The binder covers a stretch of helices and loops on an ankyrin repeat domain-containing protein from Bacillaceae, where aromatic side chains lie between charged patches. It is a 67-residue minibinder with two helices joined by a loop. All structures and outcomes here are computed, and none has been checked by experiment.

Target sequence: MDYLKLLRAENVSGLDEYLETHDVNEEINEQSLLYWAVYENNFAFTQRLIHHGVNINKKDKLGRTALHIACYFGFYDIAELLLQHHAIADDTCFERASKGWDGHYQSEVIDLLREYVQ

Starting binder: MSEEERELERRLERLEGTLERHINFGRFEGEPPDSELYIKTVAELIEAIEATERQLEEARRRRAASQ

The two are predicted to dock like this:
């Protein structure tokens, strides 16, 4: 069973089955399952991985967390979900939200981050 | 429009957004991923988009046939 195909088909029940025989913290193409769910803007998969006990603060080889990616792309609902489950709001989160993937200041994500740092 | 069609349309929109961001990711974050991985991911996203489009067309035909 191929995780990325499940993700792209939005097959949540297939994800539960996949995780019966796979580590929730495994990597595919050198990125975590959580990274891919956030990268592809999939809230349901992100939520399900969290419920299966994924390491929310796992860093990739470039030092990026799932929250950094959500901030960079301006994915407010995913960023909020990650923060509610103890993702670390660090300076890089603010940097990524300030200069997002399209060069725009992500004001809503910045305000969100401030709530969880305070 | 059916619930199935709405779900497939949302999925298509998400996949297309992912492809757009993936194409531009390396331009704005410095060094891109390995070129082999980049090309593979583009091909896989296109395949997923095309599969979703076929499912949506099938769903539309089913709804039309039942009217």
């Amino acid at each position: 069973m191929d995780y990325l195909k499940l993700l792209r088909a939005e097959n949540v029940s297939g994800l539960d089955e996949y995780l019966e025989t796979h580590d929730v913290n495994e990597e595919i193409n050198e990125q975590s399952l959580l990274y891919w769910a956030v990268y592809e803007n999939n809230f349901a998969f992100t939520q399900r991985l969290i419920h299966h006990g994924v390491n929310i603060n796992k860093k990739d080889k470039l030092g990026r967390t799932a929250l950094h990616i959500a901030c960079y792309f301006g994915f407010y609902d995913i960023a909020e979900l990650l923060l509610q489950h103890h993702a670390i709001a660090d300076d890089t989160c603010f940097e990524r939200a300030s200069k997002g993937w399209d060069g725009h200041y992500q004001s809503e994500v910045i305000d969100l981050l401030r709530e969880y740092v305070q | 429009m059916s619930e199935e069609e709405r779900e497939l349309e949302r999925r298509l929109e998400r996949l297309e957004g992912t492809l757009e961001r993936h194409i531009n990711f390396g331009r704005f974050e410095g060094e891109p991923p390995d070129s082999e991985l980049y090309i593979k991911t583009v091909a896989e996203l296109i395949e997923a988009i095309e599969a979703t489009e076929r499912q949506l067309e099938e769903a539309r035909r089913r709804r039309a046939a039942s009217q």

Each variant is compared with the reference, the best design so far, which is initially the starting binder. Edits always refer to binder residues.

## Serine at 21, valine at 45

What happens when R21S and L45V shorten a side chain on each helix? Predicted affinity falls sharply. In the reference, R21 lies against the target's F73, F75 and W101, and L45 against its R8. The variant cannot be placed reliably, so lost packing is only a plausible explanation.

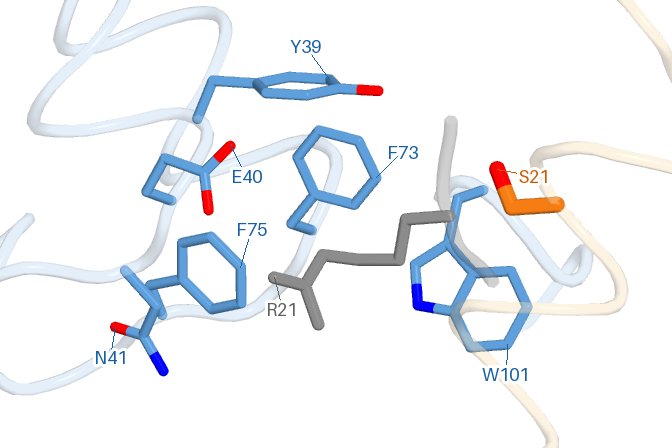
R21S near the target's F73, F75 and W101, with the old side chain gray, the new one orange and target residues blue. Dashes in these pictures mark polar contacts in a single prediction; the discussion ignores those that don't recur across predictions.

## Tyrosine and glycine in helix 1

How does the binder respond to L15Y with H22G? Predicted binding is much weaker, with no dependable pose. L15 normally rests on the target's R8, while H22 packs against and hydrogen-bonds to its Y39. Glycine can do neither and tends to loosen helices, though the bulkier tyrosine could also be responsible.

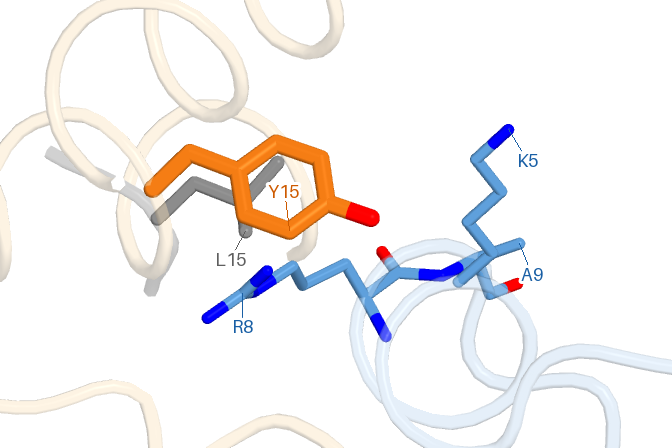
L15Y beside the target's K5, R8 and A9, with the variant laid onto the earlier design's pose.

## Two phenylalanines

What about replacing two rings, with F25A and F28R? Predicted affinity falls. F25 packs on the target's Y39, whereas alanine touches F73 instead. F28 only grazes the target's Y72 and W101, while arginine packs on W101 and hydrogen-bonds to its backbone. These new contacts apparently do not offset what the pair gives up.

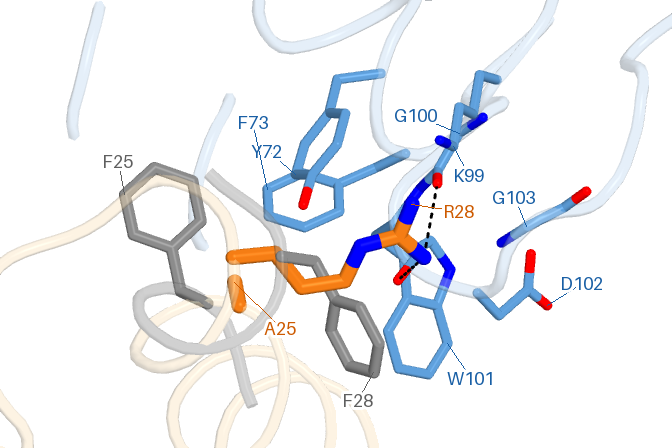
F28R and F25A near the target's Y72, F73 and W101.

## Positions 14, 20 and 29

Suppose R14Y, E20G and E29Q remove three charges? The combination is predicted to be strongly deleterious, and its placement is uncertain. In the reference, R14 forms a salt bridge with the target's E10, E29 forms one with its R96, and E20 leans on its W101. Neutral replacements cannot keep those bridges, which may explain the decline.

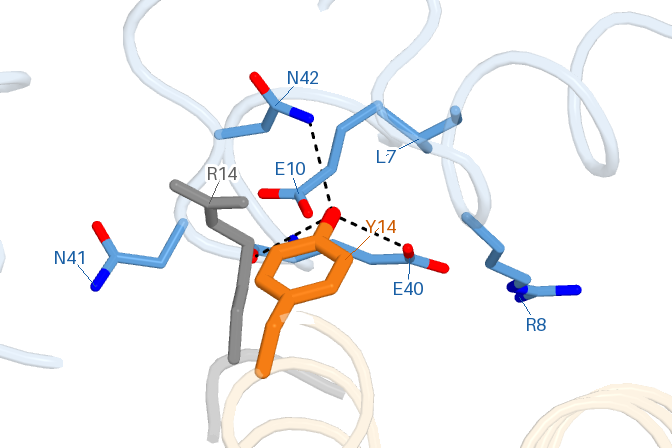
R14Y near the target's E10, E40, N41 and N42.

## A ring in the loop

Where do P33F and E53K take the design? Predicted binding is stronger, and both edits enter the new reference. P33 has no lasting target contact, but phenylalanine settles against the target's Y35, W36 and Y39. Position 53, on helix 2, stays clear of the target. Burying that aromatic patch is the likelier cause, although the edits are not tried separately.

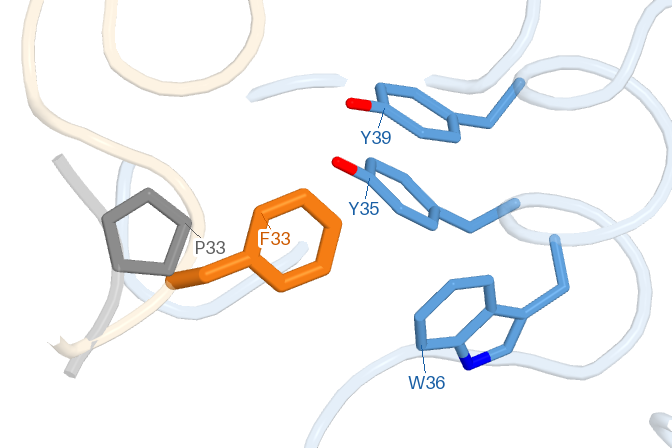
P33F beside the target's Y35, W36 and Y39.

## Lysine, alanine and tryptophan

What follows from R14K, F28A and P32W? Predicted affinity drops steeply. Lysine keeps R14's hydrogen bond to the target's N41 backbone but loses the salt bridge to E10, as does the binder's R11. A28 gives up most of F28's packing on the target's Y72. W32 gains contacts with the target's R64 and I69, but these seem not to compensate.

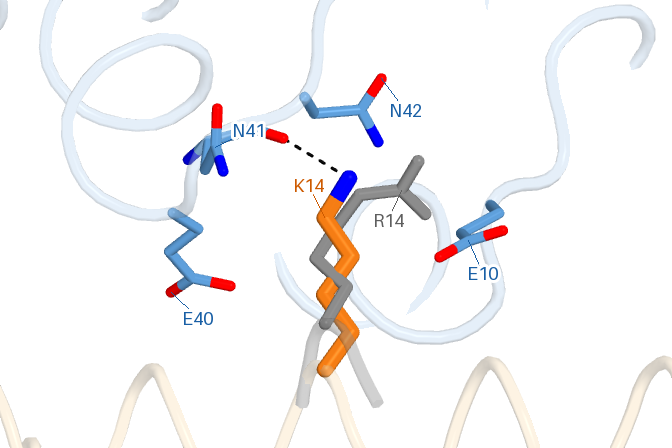
R14K near the target's E10, N41 and N42.

## Around the loop

And if the edits are F28R, G30P and P32T? Predicted affinity rises, and the reference takes on all three. P32 only brushes the target, whereas threonine packs on its Q31 and hydrogen-bonds to its R64, which also gains a salt bridge from the binder's E29. R28 gives up packing on the target's Y72, which the binder's F25 now reaches. P30 makes no steady contact but may stiffen the loop. The credit belongs to the set.

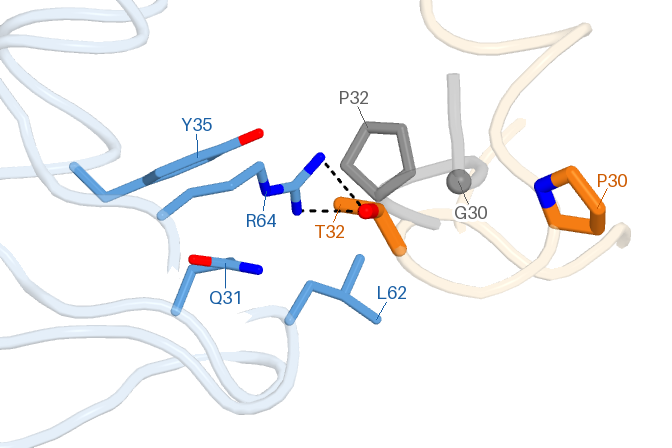
P32T and G30P near the target's Q31, Y35, L62 and R64.

## Positions 25 and 27

How does F25A fare alongside R27K? Predicted binding is weaker. F25 now rests on the target's Y39, Y72 and F73, and alanine scarcely reaches them. Neither residue at 27 engages the target, so the missing ring is the more visible suspect.

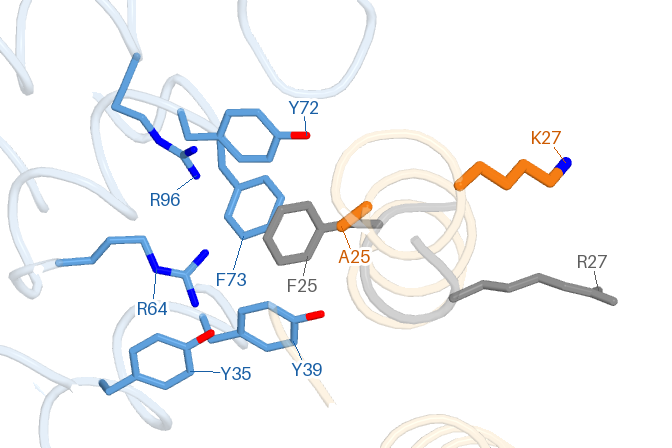
F25A and R27K near the target's Y39, Y72 and F73.

## Two alanines and a phenylalanine

What if F25A comes with N24A and Y38F instead? The set is predicted to be neutral, so the reference stays. A24 touches the target's W101 as asparagine does, and position 38 remains out of contact. A25 again loses most of the ring's packing, but the binder's F33 regains the target's Y35 and its E29 picks up Y72 and R96. Such adjustments may cushion the loss.

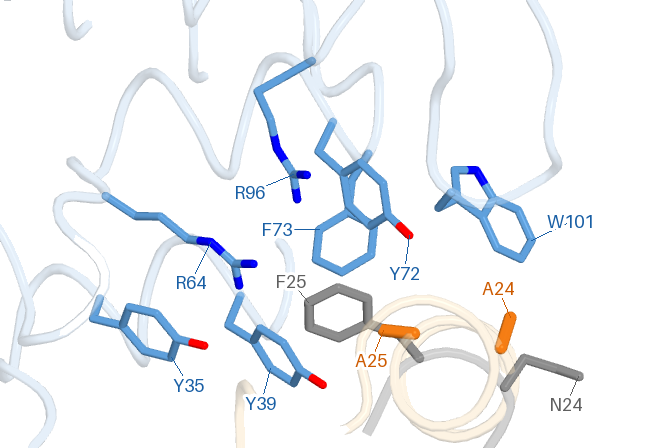
F25A and N24A near the target's Y39, Y72, F73 and W101.

## Alanine, leucine and serine

What do N24A, F25L and T32S do together? Predicted affinity is essentially unchanged. A24 still meets the target's W101, and leucine holds its Y39 and Y72 while letting go of F73. Serine loses threonine's packing on the target's Q31 but keeps the hydrogen bond to R64. Preserving most of the contact chemistry probably suffices here.

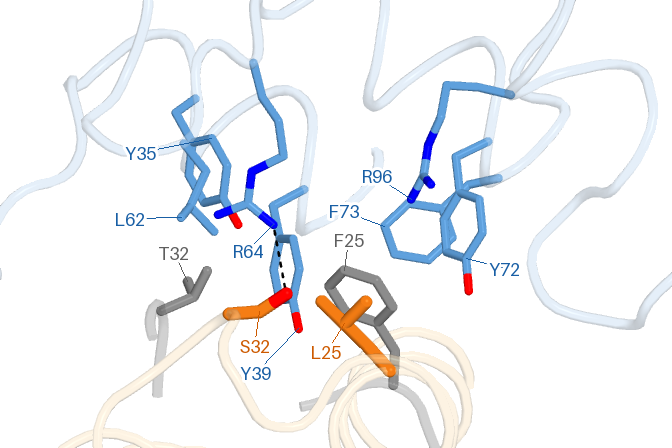
F25L and T32S near the target's Y39, R64, Y72 and F73.

## Changing charges on both helices

What comes of E20K, K40D and E44V? Predicted binding is far weaker. K20 still packs on the target's W101, and D40 loses only a faint touch on its N29. Valine contacts the target's R8 but cannot form E44's salt bridge, and the binder's R11 loses its bridge to E10. The lost charge pairs offer a likely explanation.

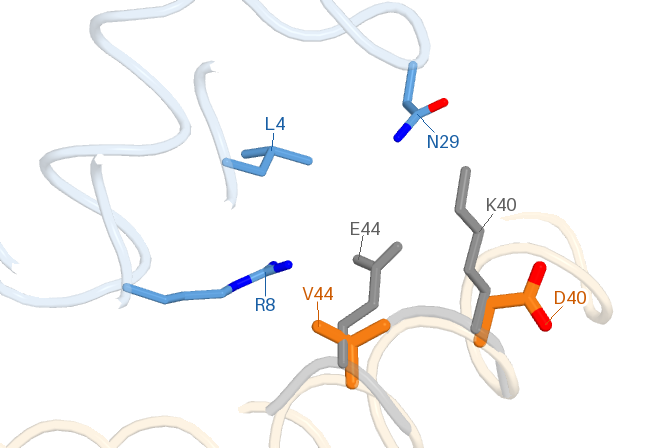
E44V and K40D near the target's L4, R8 and N29.

## Alanines at 25 and 57

What does F25A do when paired with E57A? Predicted affinity falls a long way. Alanine again barely reaches the target's Y39 and Y72, and position 57 has no steady contact before or after. The contacts do not explain why this pair costs so much more than F25A with R27K.

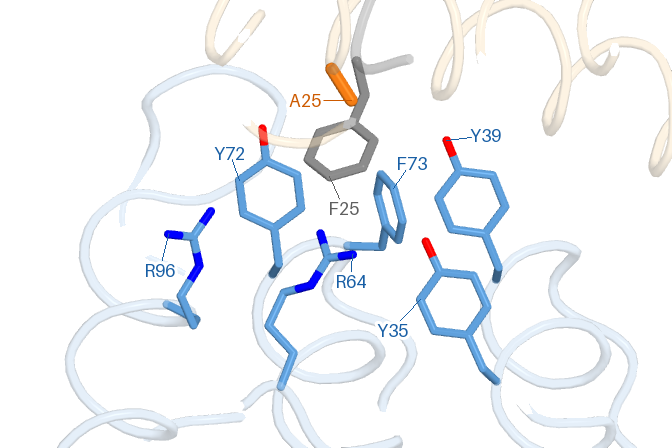
F25A near the target's Y39, Y72 and F73.

## Positions 24 and 51

How about N24A with A51E? Predicted binding holds about level. Alanine preserves the contact with the target's W101, and position 51 stays off the interface. The asparagine's amide therefore seems dispensable.

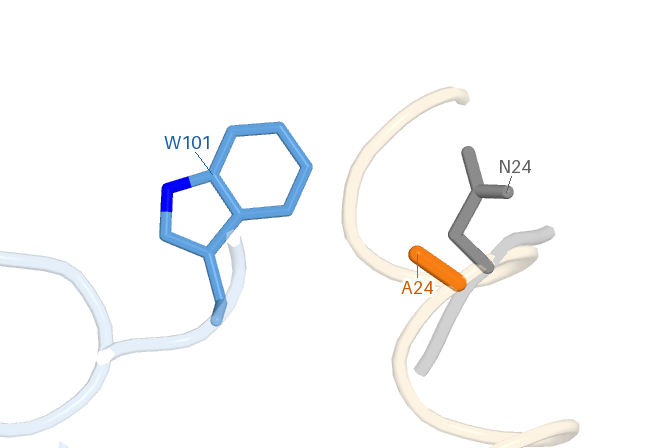
N24A beside the target's W101.

## Polar side chains on helix 2

What changes when N24A joins T41N and E44S? The set is predicted to be deleterious. A24 keeps its usual contact. T41 hardly touches the target, whereas asparagine hydrogen-bonds to its R8 and packs on its W36. S44 also hydrogen-bonds to that arginine, replacing a salt bridge. Neutral partners may suit it less well than a carboxylate.

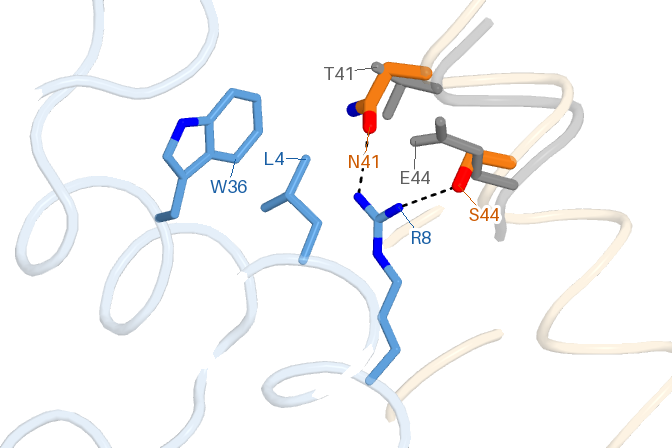
T41N and E44S near the target's L4, R8 and W36.

## Positions 18, 21 and 44

What is the effect of T18S, R21I and E44F? Predicted affinity plunges, and no trustworthy pose emerges. In the reference, T18 hydrogen-bonds to the target's E40 backbone, R21 lies on its aromatic rings, and E44 pairs with its R8. Serine keeps a hydroxyl, but isoleucine lacks arginine's reach and phenylalanine lacks the negative charge, so several losses could contribute.

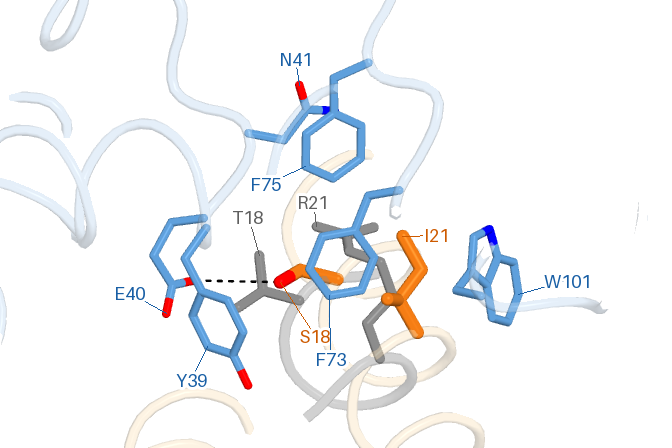
R21I and T18S near the target's E40, F73, F75 and W101.

## Exchanging side chains in the loop

Where do E20A, E31I and F33R lead? Predicted binding weakens. A20 loses the target's W101. R33 leaves the target's W36 and Y39, and I31 moves onto that patch, abandoning E31's contacts with the target's K61 and L62. The binder's T32 also loses its hydrogen bond to R64. Covering the patch with a rearranged loop apparently does not make up for these losses.

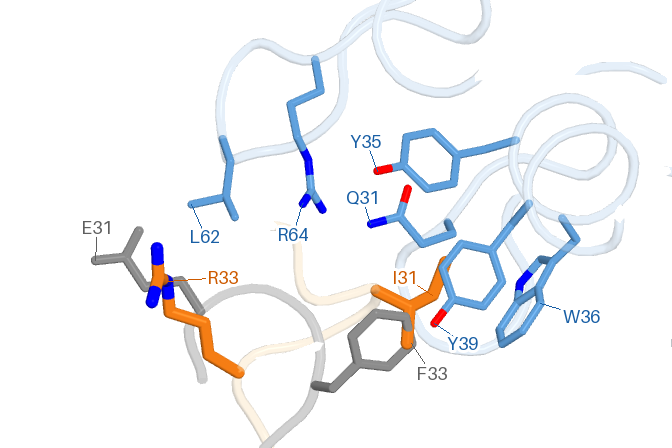
E31I and F33R near the target's Y35, W36, Y39 and L62, with the old binder laid onto the new pose.

## Neighbours at 21 and 22

How do R21N, H22M and K40L fare? They are predicted to be highly deleterious, leaving the binding pose unresolved. Asparagine is much shorter than the arginine spanning the target's F73, F75 and W101, and methionine cannot reproduce histidine's hydrogen bond to its Y39. K40 only skims the target's N29, so suspicion falls mainly on helix 1.

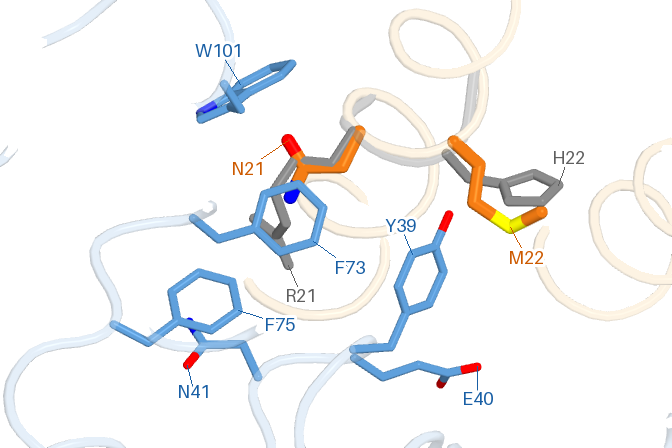
R21N and H22M near the target's Y39, F73, F75 and W101, with the variant laid onto the earlier design's pose.

## Isoleucine at 22, tyrosine at 37

What happens with H22I and L37Y? Predicted binding is much weaker, and the model finds no convincing placement. Isoleucine cannot hydrogen-bond to the target's Y39 as H22 does, while tyrosine adds bulk where L37 meets its N29. Either could be responsible.

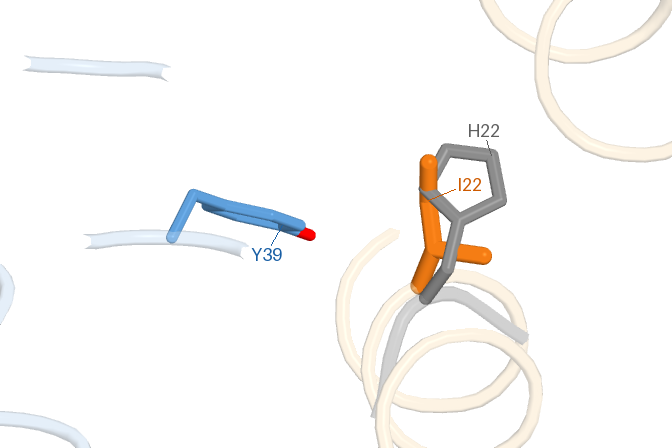
H22I beside the target's Y39.

## What this target wants

The best design overall carries F28R, G30P, P32T, P33F and E53K, and is predicted to bind more strongly than the start, with a confidently modelled interface.

Final binder: MSEEERELERRLERLEGTLERHINFGRREPETFDSELYIKTVAELIEAIEATKRQLEEARRRRAASQ

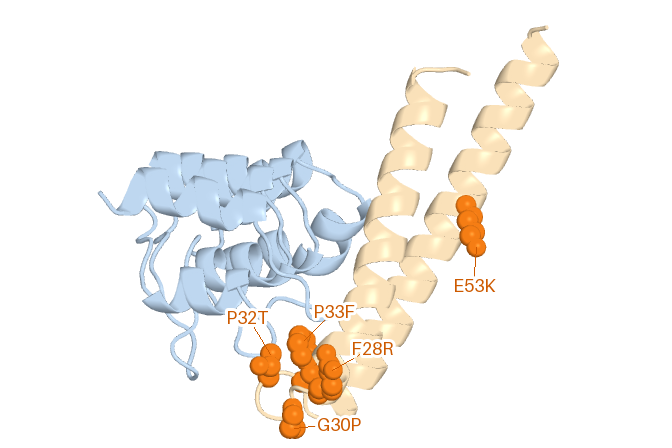
The whole final complex, with the target pale blue, the binder pale orange and side chains that differ from the start as orange spheres.

The predictions favor keeping R21 across the target's F73, F75 and W101, and H22 hydrogen-bonded to its Y39. Every variant altering either loses a reliable pose, though always with other edits present. They also favor complementary charges: R11 and R14 for the target's E10, and E44 for its R8, which the binder's L15, L45 and A48 pack against.

In the loop, the favored arrangement puts phenylalanine at 33 against the target's W36 and Y39, and a small hydroxyl side chain at 32 to meet its R64. Position 25 is safest with a sizeable hydrophobic residue, phenylalanine or leucine, since alanine is tolerated in only one combination. Position 24 accepts alanine.

The predictions argue against shortening R21, replacing H22, or giving up the salt bridges at the target's E10 and R8, even when a variant gains new contacts elsewhere.